Side-chain replacements in a minibinder against a DUF4019 protein

The target is the DUF4019 domain-containing protein from Desulfomicrobium orale.

Target sequence: MFLFSFAHSEQKTNDMQIFTANEWLFLIDNGEYGKSWERTSAYFKEAVTEQSWILTLNGFRKPLGKVIQRRMDKMEQVDSLPGAPDGKYTVVTFSTTFEKKEAAIETLTFVLDKDKTWKAAGYFVK

Starting binder sequence: SEDESFEEVQKRFLESAIEDLERRAAAVEEEIARGGGSSDAARRRLRRLRRLLAFITAMLERFLEDD

Backbone model:
């Protein structure tokens, strides 16, 4: 029912995920790689040190330059990812133009933490 | 020319995380094998490391198979 969906949309968690993704990407875009790591899930932090994260972003993301244009293409919520702990995950895909790469796809993965905040759990550029 | 593409940097990052997790798991396996009486904590750590390893391995697989 559209009316029922409209009432439910005020409680829709998609706004939180979109906000979280944009906030996190702001850190990446401004080179705040350590802060981006602080916003990752406990599992990600246990697998990936802050120093390793900063090194890899300096290696692949920083050379791409500034964002010229970014558009969200897709957001999917899933209850599991292969190999990952059970939980709520959101995978967000953006079509992005960087100074040094015109047709990039950014894929972000977020997991819902115990405190009801979304934490980053993956980031790729292709 | 490029020694390493931006995609290869990401692949190497995930591979290095896997190698580190394998080393950490092996260290815990050795601790358990040396046979401390109370090895429950070590076994819990090993299970968590194996889940982390599966998690990063799945991320690598997803990165490699895109499209």
């Amino acid at each position: 029912m559209f009316l029922f969906s409209f009432a439910h949309s005020e409680q829709k968690t998609n706004d939180m995920q979109i906000f979280t993704a944009n906030e996190w990407l702001f850190l990446i875009d401004n080179g705040e790689y350590g802060k981006s790591w602080e916003r990752t899930s406990a599992y990600f932090k246990e697998a990936v040190t802050e120093q390793s994260w900063i090194l890899t972003l300096n290696g692949f993301r920083k050379p791409l330059g500034k964002v010229i244009q970014r558009r969200m293409d897709k957001m999917e919520q899933v209850d599991s990812l292969p190999g990952a702990p059970d939980g709520k995950y959101t995978v967000v895909t953006f079509s992005t133009t960087f100074e040094k790469k015109e047709a990039a796809i950014e894929t972000l993965t977020f997991v819902l933490d115990k405190d009801k905040t979304w934490k980053a759990a993956g980031y790729f550029v292709k | 020319s490029e020694d390493e593409s931006f995609e290869e940097v990401q692949k190497r990052f995930l591979e290095s995380a896997i190698e580190d997790l394998e080393r950490r798991a092996a260290a815990v396996e050795e601790e358990i094998a040396r046979g401390g009486g109370s090895s429950d904590a070590a076994r819990r750590r090993l299970r968590r490391l194996r889940r982390l390893l599966a998690f990063i391995t799945a991320m690598l697989e997803r990165f490699l198979e895109d499209d």

All structures and binding changes described here are computed predictions, not laboratory measurements.

The first variant is Q10Y, made on the starting design, which is the parent until something outperforms it. Q10, in the binder's first helix, rests against target F60 and hydrogen bonds to the backbone of target V125. The predicted effect is negative. The tyrosine packs on target F60 and F124 and bonds to the backbone of Y123 instead, while binder F6 shifts away from target K101, V125 and K126. The rigid ring probably cannot fit here without giving up the glutamine's bond and disturbing its neighbor.

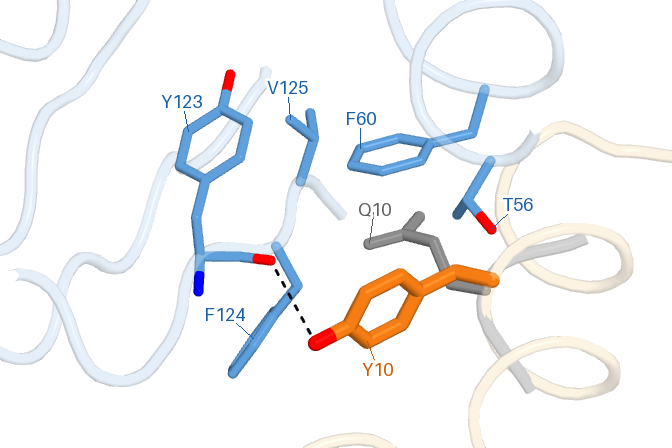
Q10Y near target F60, Y123, F124 and V125, with the old side chain in gray, the new one in orange and target residues in blue. In every panel, a dashed line is a polar contact in that particular model; the text counts only contacts that most of the models share.

R51F+F55L changes the binder's second helix, where R51 only grazes target Y43 and G83, and F55 sits against target A84 and A121. This variant underperforms in silico. F51 spreads over target Y43, A84, P85 and Y89, while L55 moves to L81 and Y89. Leucine may fill the site less well than the broad phenylalanine ring, although this pair alone cannot show which replacement is responsible.

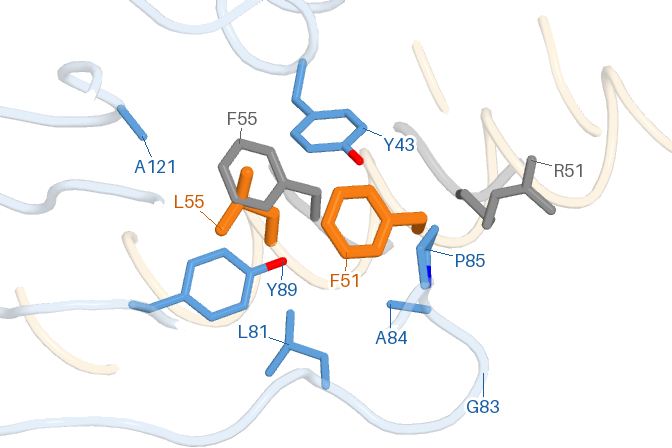
R51F+F55L with target Y43, L81, A84, P85, Y89 and A121.

In V9K+R48W, the binder gives up a valine that touches target G59 and F60, and an arginine that lies along target Y43 and E46 and forms a salt bridge with E46. Predicted binding is unchanged, so the parent stays. K9 loses F60 but hydrogen bonds to the backbone of target G59. W48 covers the same residues as the arginine, with a hydrogen bond to E46 in place of the salt bridge. Each new side chain may roughly repay what it removes.

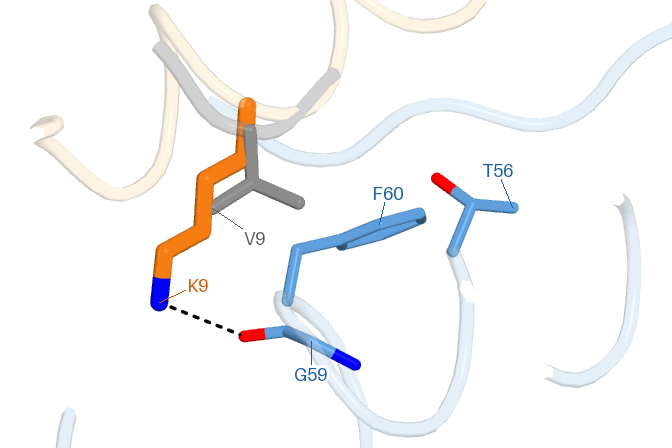
V9K beside target T56, G59 and F60.

Next comes R51F alone, again replacing the binder arginine that brushes target Y43 and G83. The predicted effect is neutral. The ring settles on target Y43 and P85, while binder A54, F55 and A58 lose their former contacts along the target's P82 to A84 loop. Since R51F is tolerated by itself, suspicion for the earlier loss falls on F55L, or on the two in combination.

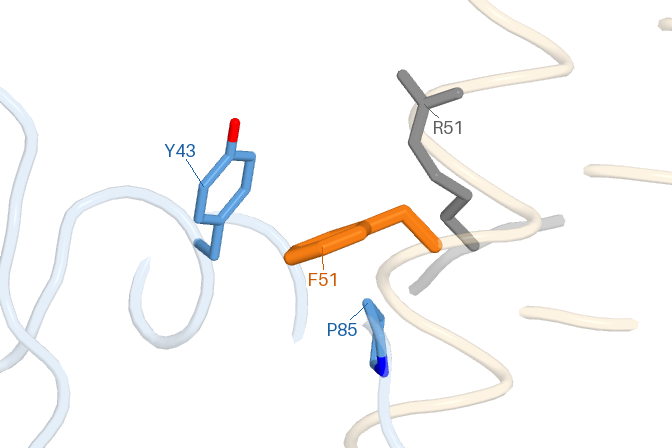
R51F with target Y43 and P85.

R44E reverses a charge in the binder's second helix, at a residue with no persistent contact with the target. The variant performs like the parent in silico. The glutamate makes no lasting contact either, and although binder F55 picks up target Y43, that brings no evident benefit. This position is probably too far from the target for its charge to matter much.

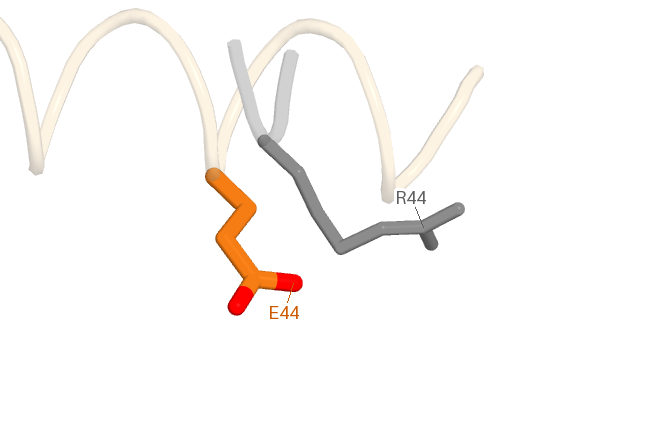
R44E, with no target residue near enough to be drawn.

R45D reverses the neighboring charge, on another binder arginine that stays clear of the target. Predicted binding holds level. The aspartate also stays clear, while binder residues 51, 52 and 55 engage target Y43 more closely. Contacts can evidently shift in a model without the outcome moving.

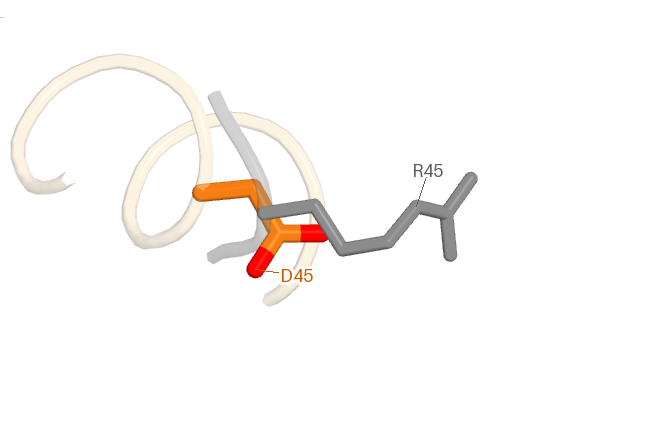
R45D, with no target residue in close range.

L49Y+R51Q replaces a binder leucine that is out of contact and the arginine that skims target Y43 and G83. No change in affinity is expected. Y49 finds no partner, whereas Q51 lies against target Y43 and makes a hydrogen bond with it that involves the backbone. Binder L21 meanwhile loses target A47. Position 51 seems to accept polar and aromatic side chains alike, with little to choose between them.

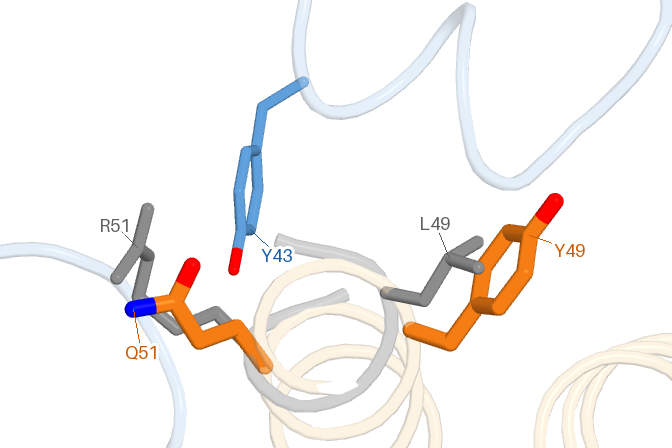
L49Y+R51Q with target Y43.

R50Q removes the charge from a second-helix arginine that does not regularly touch the target. Predicted binding is unchanged. The glutamine stays off the target too and the other contacts remain, as one would expect for a side chain outside the interface.

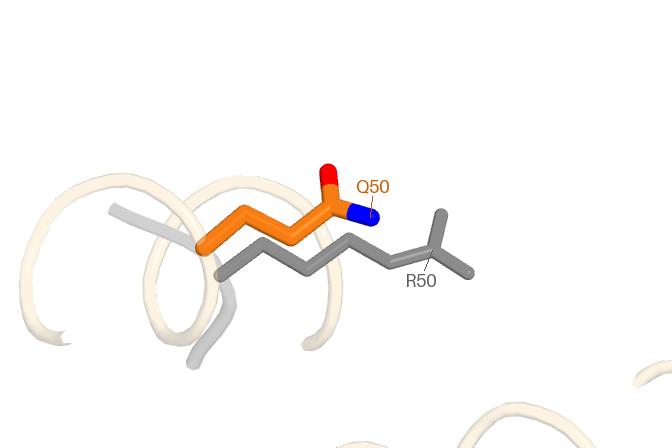
R50Q, with no target residue close enough to show.

R48K+M59D alters the binder arginine that packs on target Y43 and pairs with E46, along with the methionine that leans on target F124. The combination is predicted to diminish binding. K48 keeps the salt bridge but loses Y43, and D59 only skims target A121, G122 and F124. Lost packing and a charge placed beside a nonpolar surface are both plausible costs, but the pair does not separate them.

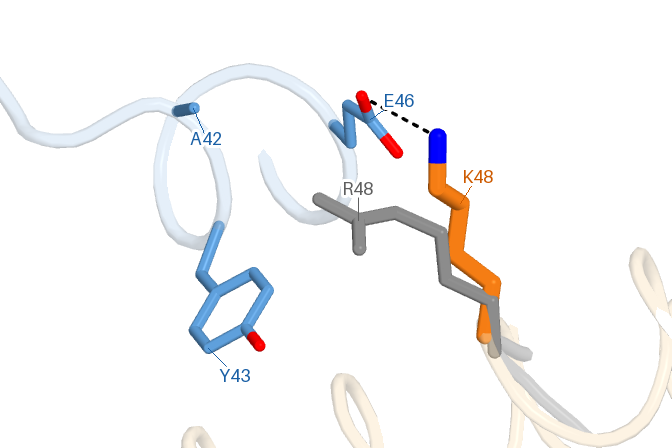
R48K near target A42, Y43 and E46.

F6I goes back to the binder's first helix, where F6 touches target F60, K101, V125 and K126. The replacement is predicted to boost binding, and this variant becomes the parent. The isoleucine keeps F60, K101 and V125, lets go of K126 and reaches target L64. Binder F55 also gains target Y43, but that has happened in neutral variants too. A better fit of the branched side chain against the nonpolar F60 and L64 patch is the likelier explanation.

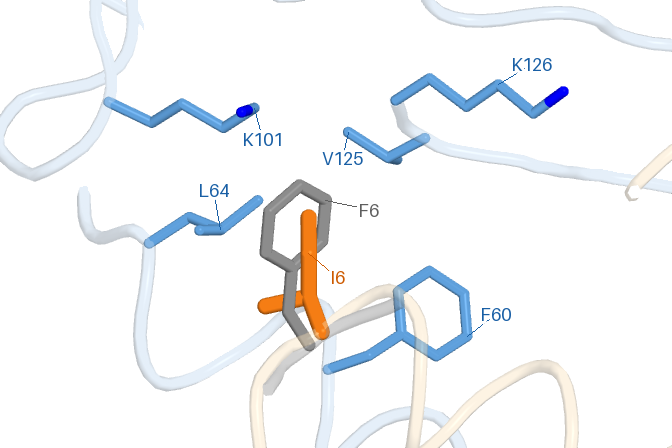
F6I among target F60, L64, K101, V125 and K126.

On this parent, R48G+R51Q removes binder R48, with its packing on target Y43 and its salt bridge to E46, and binder R51, which now rests on Y43. The predicted effect is neutral, and I6 remains the only replacement carried forward. G48 has no lasting contact, while Q51 touches target P85 and makes a backbone hydrogen bond with Y43. Unless the glutamine compensates, the salt bridge seems to contribute little. It also becomes harder to blame the R48K+M59D loss on position 48 alone.

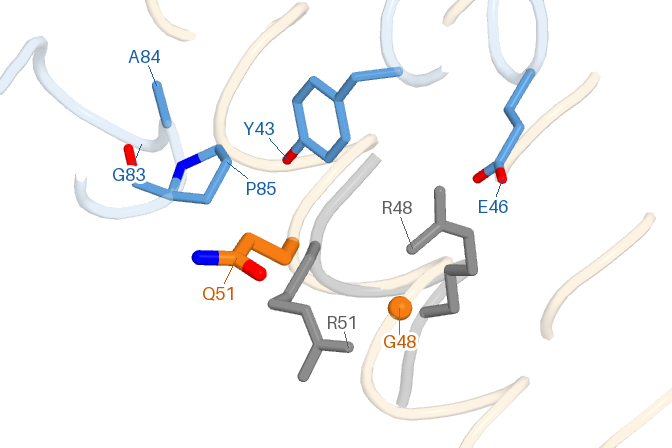
R48G+R51Q with target Y43, E46, G83, A84 and P85.

Q10V+I56W replaces the binder glutamine that touches target F60 and bonds to the V125 backbone, together with an isoleucine in contact with target A47. The pair is expected to reduce affinity. V10 packs on target F60 and F124 but has no side-chain group for the hydrogen bond. W56 extends across target F44, A47 and V48, and binder L14 loses target F124. The tryptophan may crowd the interface, but the missing V125 bond is shared with Q10Y, which suggests that this bond matters.

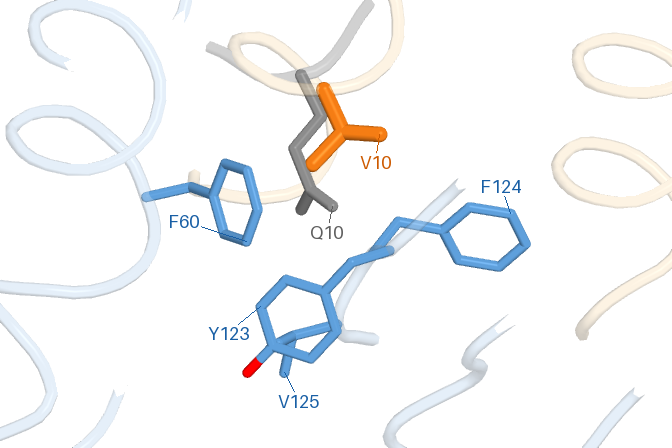
Q10V near target F60, Y123, F124 and V125.

R45D is now tried on the I6 parent, where binder R45 still lies away from the target. The variant neither outperforms nor underperforms in silico. D45 makes no persistent contact, and binder A54 slips off target G83. The same result on two parents supports the view that this charge is unimportant to the interface.

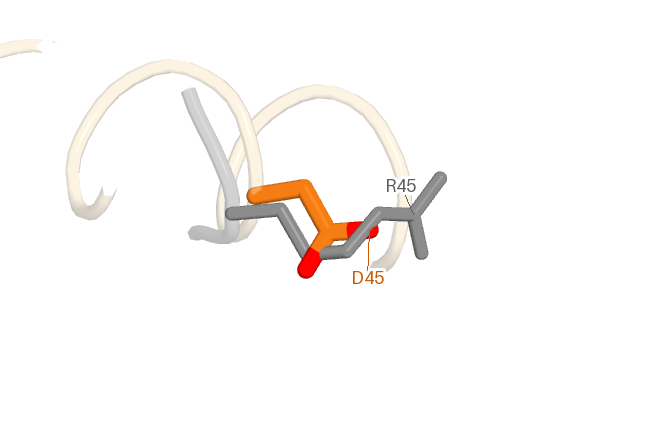
R45D on the I6 parent, with no target residue near enough to appear.

A54V+A58P changes two alanines in the binder's second helix that face a target loop, A54 against G83 and A58 against P82. Predicted binding is reduced. Both new residues keep those partners and extend their contact along the loop to target A84, yet binder L14, R48 and F55 lose packing on target F124, E46 and A84, respectively. Proline lacks the backbone NH that a helix needs and may distort it, while the bulkier valine may push against the loop. Either could outweigh the added contact.

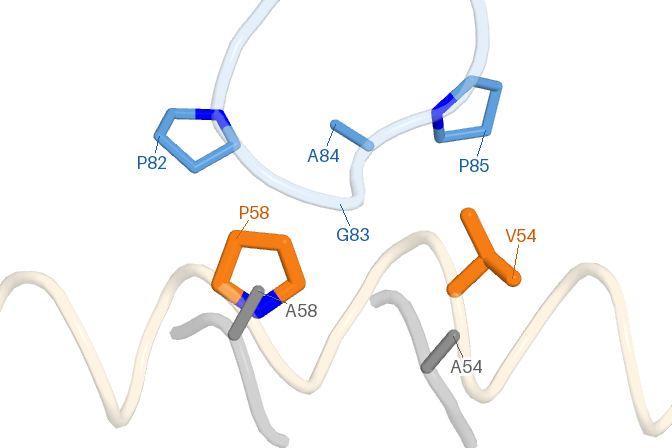
A54V+A58P along target P82, G83, A84 and P85.

I6Y+L52V involves both binder helices. I6 sits against target F60, L64, K101 and V125, while L52 packs on target Y43 and E46 and has a backbone hydrogen bond with Y43. The predicted effect is positive, and the variant becomes the parent. Y6 touches target F60, K101 and K126 and hydrogen bonds to K101, which the original phenylalanine, lacking a hydroxyl, did not do. V52 keeps Y43 and E46 and adds target A47, and binder R51 now hydrogen bonds to Y43. The new bond at position 6 could help, as could closer seating around the shorter valine, but neither replacement is tested alone.

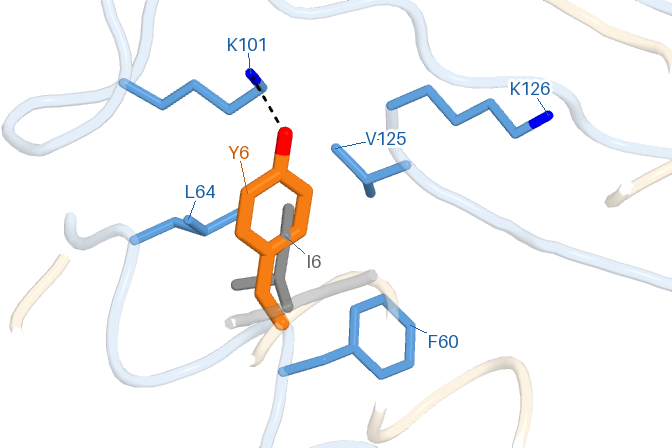
I6Y with target F60, L64, K101, V125 and K126.

M59D is then made by itself. In this parent, binder M59 has only glancing contact with target L81, A121, G122 and F124. Predicted binding is unchanged. The aspartate lies against target F124 at no apparent cost, perhaps because the methionine contributes little here. Aspartate is therefore not always harmful at this position, and the R48K+M59D loss may depend on that pairing or on the earlier parent.

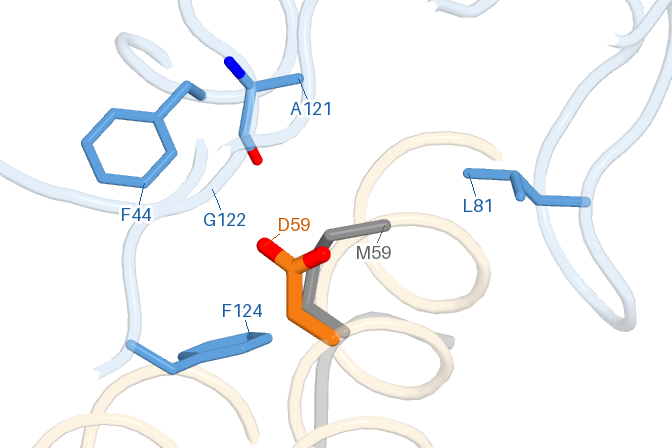
M59D near target F44, L81, A121, G122 and F124.

M59D+D66P replaces the same loosely engaged methionine and an aspartate in the binder's terminal loop that stays off the target. Affinity is expected to remain about the same, and neither replacement is kept. D59 just brushes target F44, A121, G122 and F124, and P66 makes no lasting contact. Proline is probably easier to accommodate in this loose tail than within a helix at the interface.

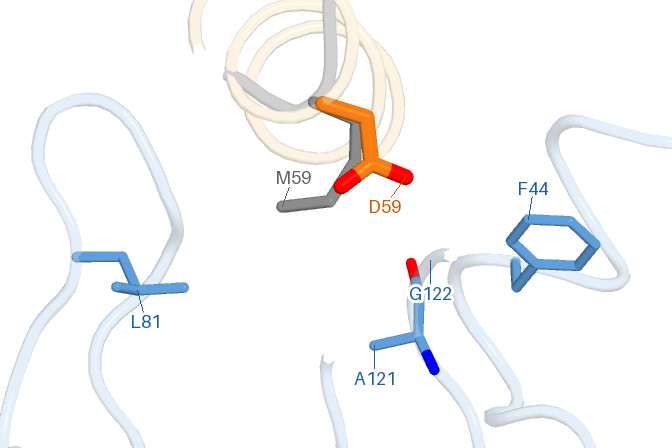
M59D from the M59D+D66P variant, with target F44, L81, A121 and G122.

The best design overall is the I6Y+L52V variant, which differs from the start by F6Y+L52V. It outperforms the starting design in silico, and its interface is predicted with confidence.

Final binder sequence: SEDESYEEVQKRFLESAIEDLERRAAAVEEEIARGGGSSDAARRRLRRLRRVLAFITAMLERFLEDD

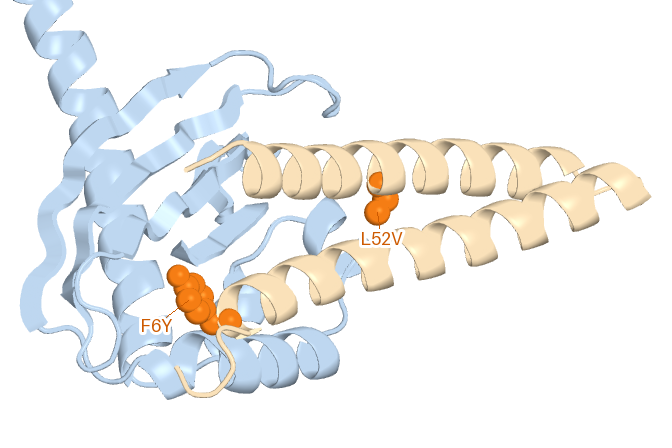
The final complex, with the target in pale blue, the binder in pale orange and the side chains that differ from the start as orange spheres.

For the binder's first helix, the predictions favor a side chain at position 6 that fits between target F60 and K101: isoleucine improves on phenylalanine, and tyrosine, bonded to K101, does better still when accompanied by V52. They also favor glutamine at position 10, where it can bond to the backbone of target V125. Binder F13, on target V48, W53 and T56, and binder F63, on target F124 and K126, supply further aromatic packing, while binder L21 and R24 meet target A47 and E46. These four are never varied, so their importance is inferred from the structure only.

In the second helix, the predictions favor a compact nonpolar residue at position 52 against target Y43, E46 and A47, phenylalanine at 55 against target Y43, F44, P85 and A121, isoleucine at 56, and alanines at 54 and 58 facing the target's loop. Those preferences all rest on paired replacements. Binder positions 9, 48 and 51 are more permissive, as is 59 in the final design, and the replacements tried at 44, 45, 49, 50 and 66 make little difference. The changes to avoid, going by these predictions, are losing the hydrogen bond from position 10 and, more tentatively, shrinking F55, enlarging I56, combining K48 with D59, or putting bulk and proline into the helix where it meets the target's loop.